A tryptophan marks one end of this binding site, closing a helical stretch of greasy side chains interspersed with positive charges. The target is an acetyltransferase from Erythrobacteraceae, or possibly one domain of it, and the binder is a helical miniprotein of 73 residues. Every structure and binding outcome described here comes from a prediction model, and none is measured.

Target sequence: MNVKARIRRFVMQRYWKMDIHPSARIANTAYIDRTWPGGIHIGAGAIVDEEASVLTHDMTRGIYLDTHVGEGSYLGIRAIVMPGITIGKHCHILAGAVVTRDVADGQRVAGNPAKVVNAPKLDHEIAAI

Starting binder: QHHLSERQKRRDYQRAARNDPKINRQTKRTVRKLIRNFKKGNYKEADKDIKKLAMLAKKYGYKSVDIILIQFL

Predicted structure:
């Protein structure tokens, strides 16, 4: 992880006080909602890919909610996790998915709104990306 | 439907990530100071540099310290 990415993590953890495990990988272009940073929870080995969003502020209702990205889970390019959602462990949120409901451990979801999908032949080990 | 202000923040963040707008010389110097202090383990000074970047973001209309850091080369 380059120095810029390490400093961004330092800012998230020290300045914004987000609950982000040190082993989590967050792309530079990912939007981690700092409107209420206390609601950010990103587990060990989680990957938040380019232009993905993890949201904690429901401006329509005017409330702040805890949002969780579980250990080892992968948020694909441009995926959106809505405020208050819990993504379980080892989930795969496919590119462009808009997650509006909790995702159980090990599930793959796609679409807007995101729904559980069958495991395609490309499933699975892309979490290393 | 989600808030227009959330979509605006997201679009601004993504635009900054493509390196479209430039940050000014004073702000760039402060980012370099932050990087130097961080590399040396001077985290107390790095915290001060981050607070200065937040102030400069407000002064010059950058959306956040994060937007500044994304654009720094």

That tryptophan is the target's W16. Before it in the sequence lie the hydrophobic V3, I7, F10, V11 and Y15 and the basic K4, R6 and R14, while a loop brings R34 alongside. The binder's second helix sets L34, F38 and K39 against the early part of this stretch, and its third covers the later part with Y43, I50 and A54. Its fourth helix puts L69 on the target's V11, and binder residues S64 and D66 meet the target's R34. Each design is made from the current lead and compared with it, beginning with this starting binder.

The substitution D66W, in the binder's fourth helix, ranks far lower. The aspartate accepts a hydrogen bond from the target's W16 and lies against R34, forming a salt bridge. With tryptophan there, the model cannot place the binder reliably. A bulky, neutral ring is presumably a poor replacement for a small carboxylate that serves both partners.

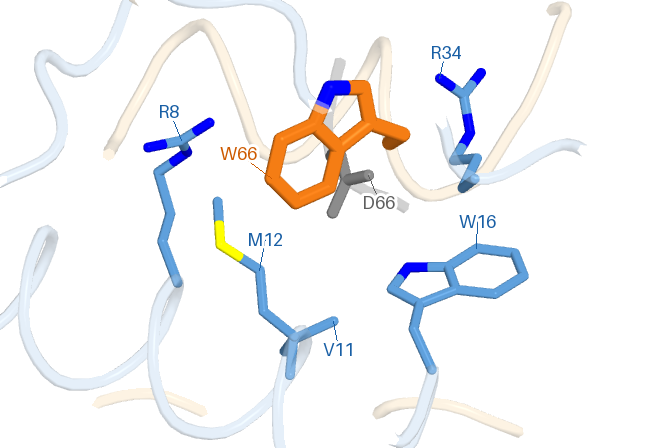
D66W laid onto the earlier pose near target V11, W16 and R34, with the old side chain gray, the new one orange and the target's residues blue. Dashes in these pictures mark polar contacts in a single prediction; only those that persist from model to model count as bonds in the text.

With R10K in the first helix, the binder ranks about the same. Neither arginine nor lysine keeps a steady contact with the target, and the charge is conserved. The pose shifts, but the starting binder remains the current lead.

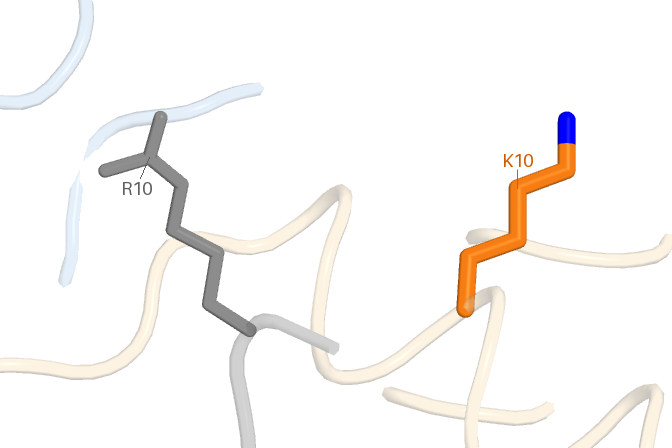
R10K, with the old binder laid onto the new pose and no target residue close enough to draw.

Pairing K9R with I35L gives a design predicted to bind far worse. The binder's K9, in the first helix, has no lasting contact, and its I35, in the second, only grazes the target's I7. Both substitutions are conservative, yet no dependable pose emerges. The contacts do not explain this, and neither change can be singled out.

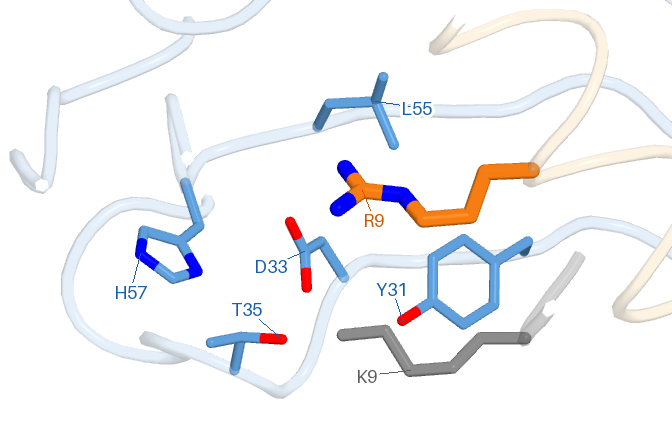
K9R laid onto the earlier pose, near target Y31, D33, T35, L55 and H57.

Q14E is predicted to be harmless, though no real help. This first-helix position stays clear of the target as either amide or acid, so the new charge finds no partner. The pose moves and the binder's D66 comes to rest against the target's W16, but the substitution is not kept.

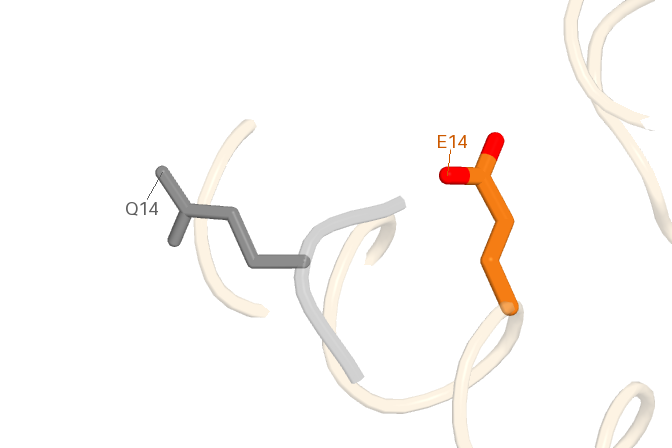
Q14E, with the old binder laid onto the new pose and no target residue near enough to show.

In the third helix, I50R is expected to make a much weaker binder. The isoleucine nestles among the target's F10, V11 and Y15, and with arginine the complex is no longer modelled with confidence. The likely trouble is a charge pushed into a hydrophobic patch, where shedding its water is costly.

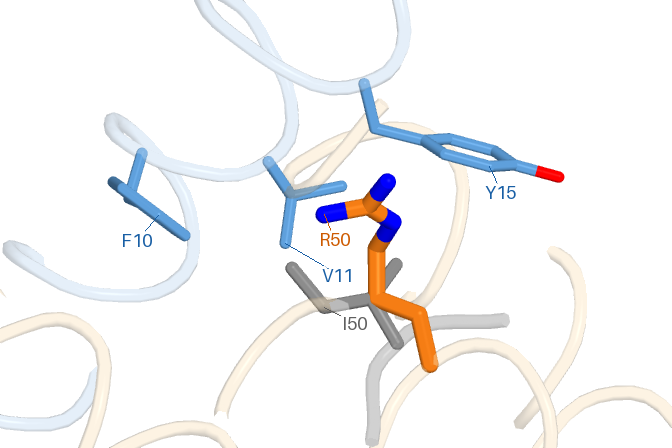
I50R laid onto the earlier pose against target F10, V11 and Y15.

The design carrying F38P ranks far lower. The binder's phenylalanine spans the target's R6, I7 and F10, and the proline variant has no trustworthy pose. Proline offers much less surface and lacks the backbone NH that a helix needs, so it probably both removes packing and distorts the second helix.

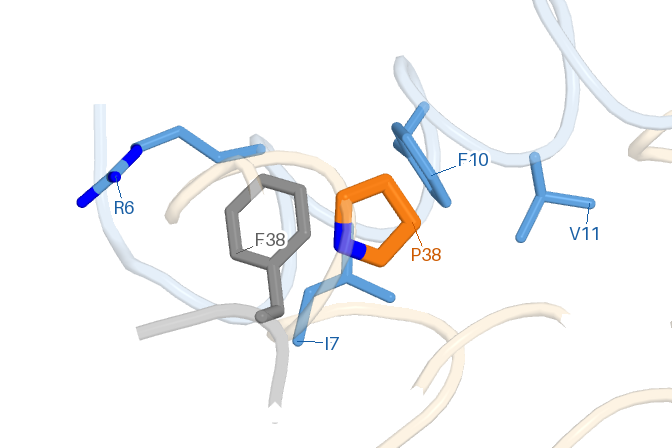
F38P laid onto the earlier pose beside target R6, I7, F10 and V11.

Together, Q14R and D66S are predicted to be very harmful, and the binder finds no settled position. Its Q14 has no steady contact to lose, whereas serine at 66 gives up the charge that pairs with the target's R34. That makes D66S the likelier cause, although the added arginine is not tested separately.

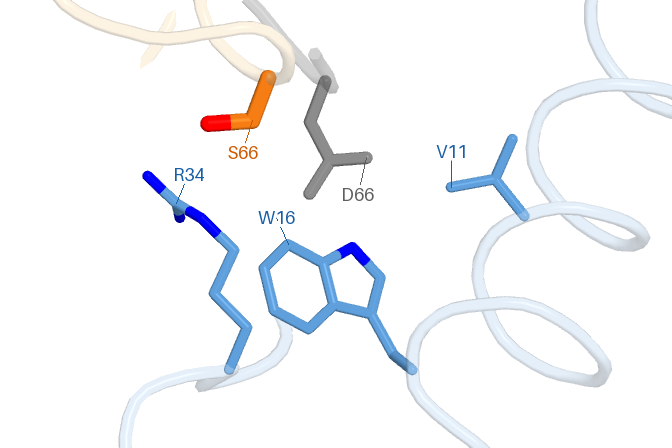
D66S laid onto the earlier pose near target V11, W16 and R34.

D66G on its own is also predicted to bind far worse, again without a reliable pose. Glycine has no side chain to offer the target's W16 or R34, and it tends to loosen helices. Since large and small replacements fare alike, the common problem seems to be the missing carboxylate.

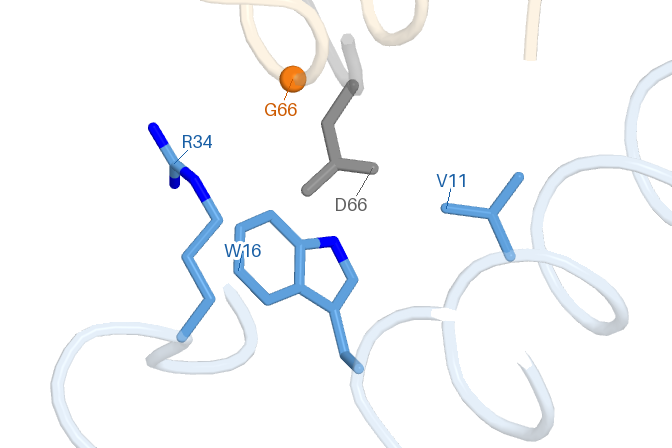
D66G laid onto the earlier pose, with target V11, W16 and R34.

Combining R10K with I50E ranks far lower and leaves the binder's placement uncertain. R10K alone is neutral, which points to the glutamate replacing the isoleucine that sits on the target's F10, V11 and Y15. This patch apparently accepts a negative charge no more readily than a positive one.

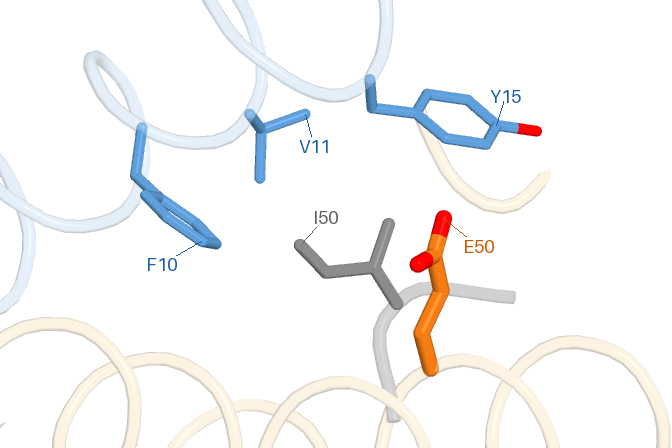
I50E laid onto the earlier pose against target F10, V11 and Y15.

D47E, in the third helix, is predicted to bind better. The aspartate only just reaches the target's F10 and R14, while the glutamate lies against F10 and forms a salt bridge with R14. One extra methylene seems to supply both the reach and some packing surface. The binder's D66 also settles against the target's W16, and this design becomes the current lead.

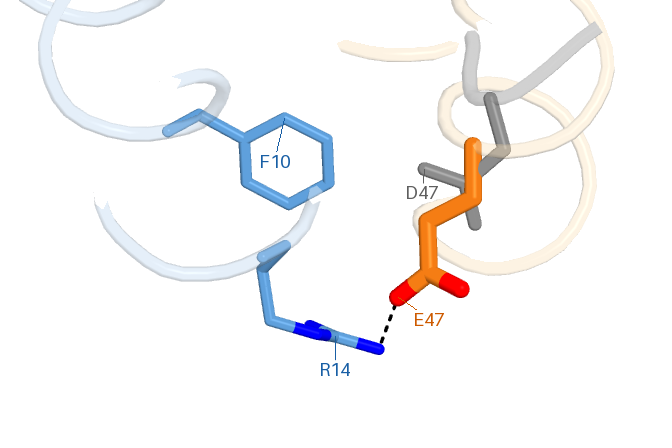
D47E beside target F10 and R14.

Adding F38M and I70E gives a design that ranks higher again. Methionine keeps the phenylalanine's contacts with the target's R6, I7 and F10, and a backbone hydrogen bond to R6 appears. In the fourth helix, where I70 has no steady contact, glutamate brushes the target's R8. The binder's L69 gains packing on the target's I7, while its D66 loses packing on W16. A flexible hydrophobe may seat more closely, and an acid may suit the basic surroundings, but the credit cannot be divided. Both substitutions are carried forward.

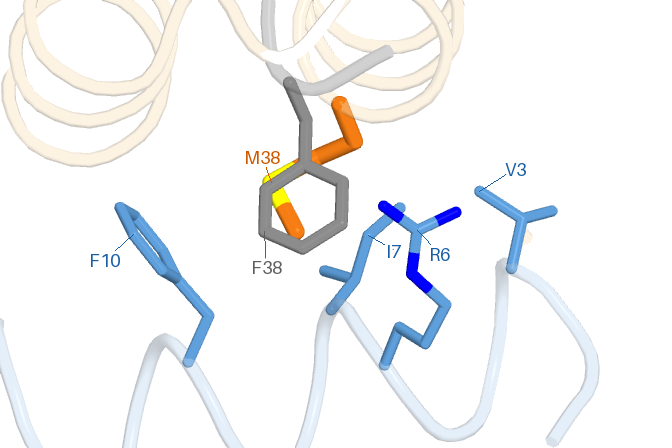
F38M among target V3, R6, I7 and F10.

I35Y with E70Q is expected to be a weaker binder. The binder's I35 now rests on the target's V3, and tyrosine does the same, while glutamine at 70 loses the faint contact with R8. The ring's bulk or the lost charge could be responsible, and the contacts do not settle which.

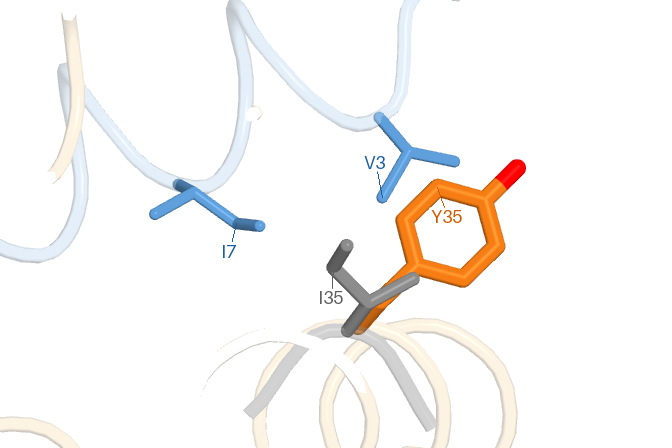
I35Y next to target V3 and I7.

Two third-helix substitutions, Y43D and E47Q, together rank lower. Both positions still touch the target's F10, and the salt bridge to R14 passes from the binder's residue 47 to its new D43. Relocating the acid evidently does not make up for the changes, perhaps because it costs the tyrosine's broad aromatic surface.

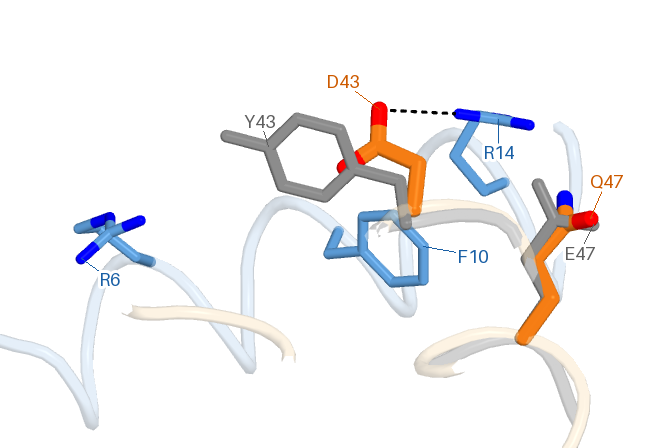
Y43D and E47Q with target R6, F10 and R14.

S64D, in the loop before the fourth helix, is predicted to be helpful. Serine lies against the target's R34 and hydrogen-bonds to it. Aspartate turns that into a salt bridge and also packs against W16. The arginine now has two binder carboxylates, D64 and D66, which plausibly explains the gain, and this design takes over as the current lead.

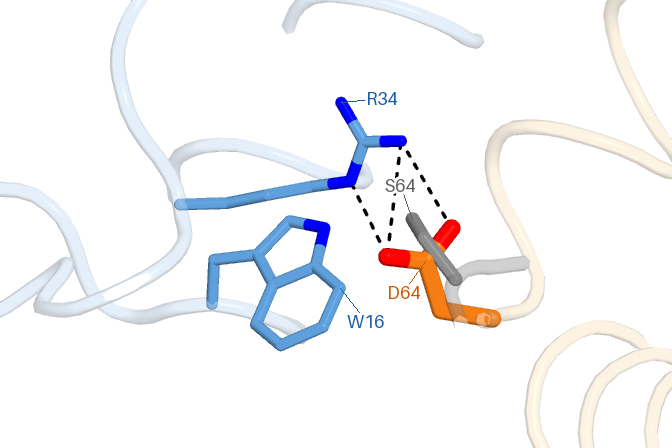
S64D beside target W16 and R34.

K28R and I35V, both in the second helix, leave the ranking essentially unchanged. Position 28 stays out of contact with either basic residue, and valine at 35 meets the target's V3 just as isoleucine does. The smaller branched side chain seems sufficient, but neither substitution is kept.

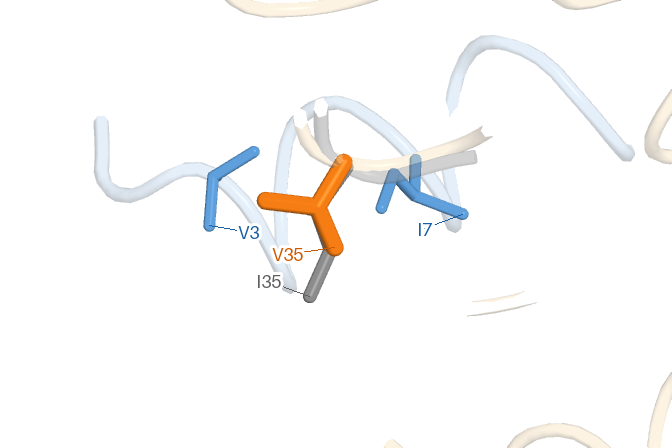
I35V next to target V3 and I7.

The A17V design is predicted to bind worse. Neither residue at this first-helix position makes steady contact with the target, so the interface offers no explanation. Valine is bulkier and less suited to helices than alanine, and it may disturb the binder's own fold.

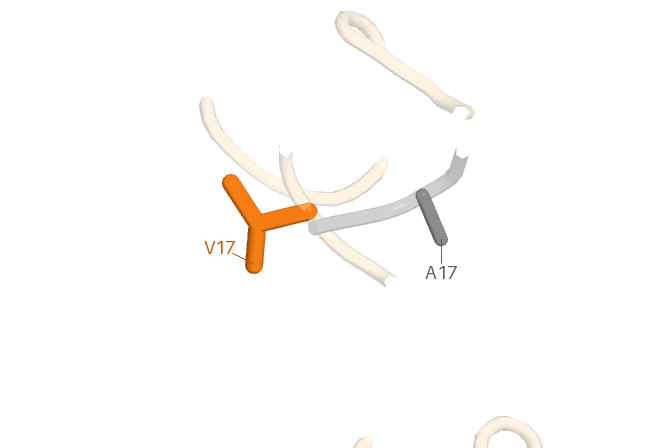
A17V, with no target residue close enough to draw.

I67D, in the fourth helix, ranks level with the current lead. Isoleucine and aspartate alike only skim the target's R34, and no new salt bridge forms. The binder's V65 gains contact with the target's W16, while its L69 loses contact with I7. Being near an arginine is apparently not enough for an acid to help, and the lead stands.

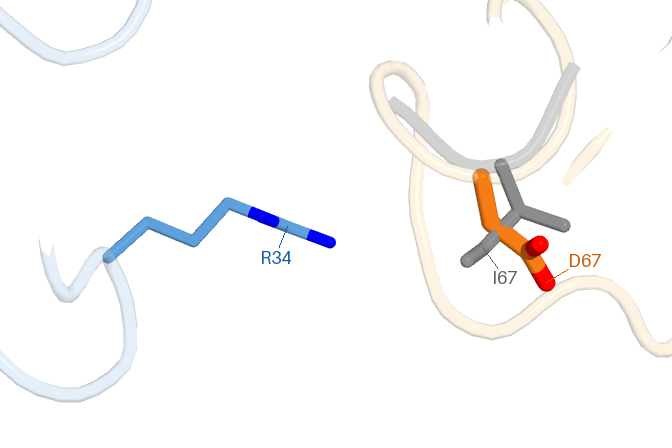
I67D near target R34.

Lengthening the loop's acid with D64E is predicted to be harmful. The aspartate's packing on the target's W16 and R34 and its salt bridge disappear, and glutamate holds no steady contact. The pose shifts as well. The binder's L34 moves from the target's I7 to F10, its I35 from V3 to I7, and its I50 picks up R14, while M38 loses the backbone hydrogen bond to R6. Since the charge is unchanged, position 64 seems to need a short side chain.

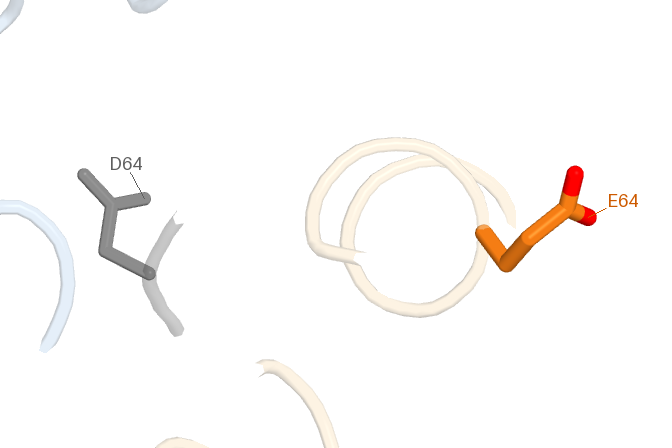
D64E, with the old binder laid onto the new pose and no target residue within drawing distance.

With E47N and L69I, the design is expected to be a far weaker binder. Asparagine still touches the target's F10 but loses both the packing and the salt bridge with R14. Isoleucine at 69 keeps the leucine's contact with the target's I7, and the binder's E70 gains a salt bridge to K4. Losing R14 is the most visible cause and fits the benefit of D47E, though the altered branching at 69 may contribute.

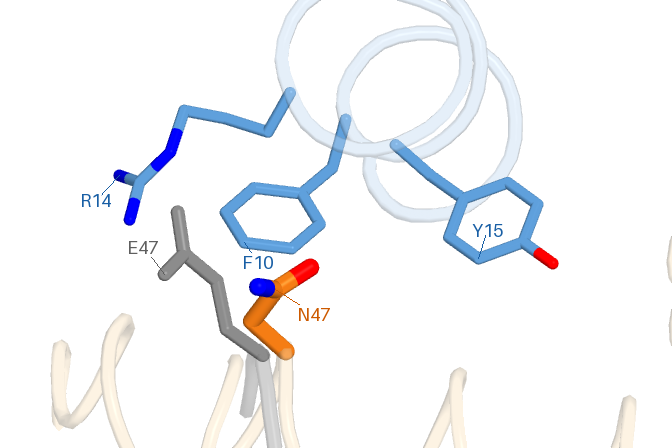
E47N near target F10, R14 and Y15.

The best design overall is the lead established by S64D, which carries F38M, D47E, S64D and I70E. It ranks far higher than the starting binder, and its interface is predicted with confidence.

Final binder: QHHLSERQKRRDYQRAARNDPKINRQTKRTVRKLIRNMKKGNYKEAEKDIKKLAMLAKKYGYKDVDIILEQFL

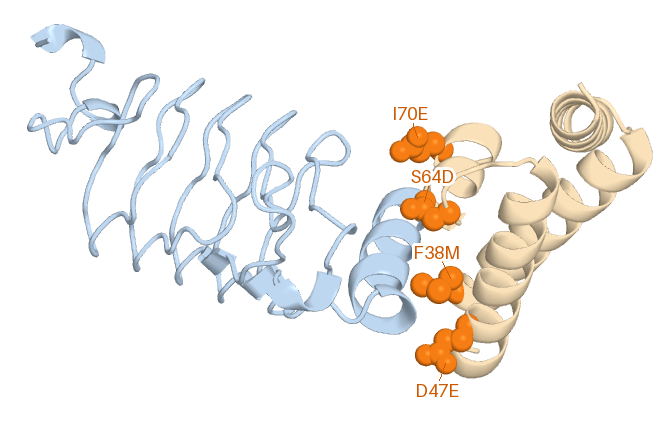
The whole final complex, with the target pale blue, the binder pale orange and the side chains that differ from the start as orange spheres.

For this target, the predictions favor a hydrophobic face laid along the helical stretch, with acids placed precisely at its edge. Binder position 50 needs a nonpolar side chain such as isoleucine against the target's V11 and Y15, and position 38 needs a sizeable, helix-compatible one, methionine or phenylalanine, across R6, I7 and F10. Around these, the binder's L34, L69 and L73 cover the target's I7, its Y43 and A46 meet F10, and its A54 and V65 meet Y15. Isoleucine or valine at binder position 35 serves for the target's V3.

The favored acids differ in length. Binder position 47 does best with glutamate, which reaches the target's R14, whereas positions 64 and 66 do best with aspartate beside W16 and R34. Glutamate at 70 is in the best design, but its own contribution is unproven. The predictions argue against a charge at binder position 50, proline at 38, a longer acid at 64, and removing the carboxylate at 66 or, less certainly, at 47. Acids added without a well-placed partner bring no predicted gain, and even a residue away from the interface, such as the binder's A17, may be best left alone.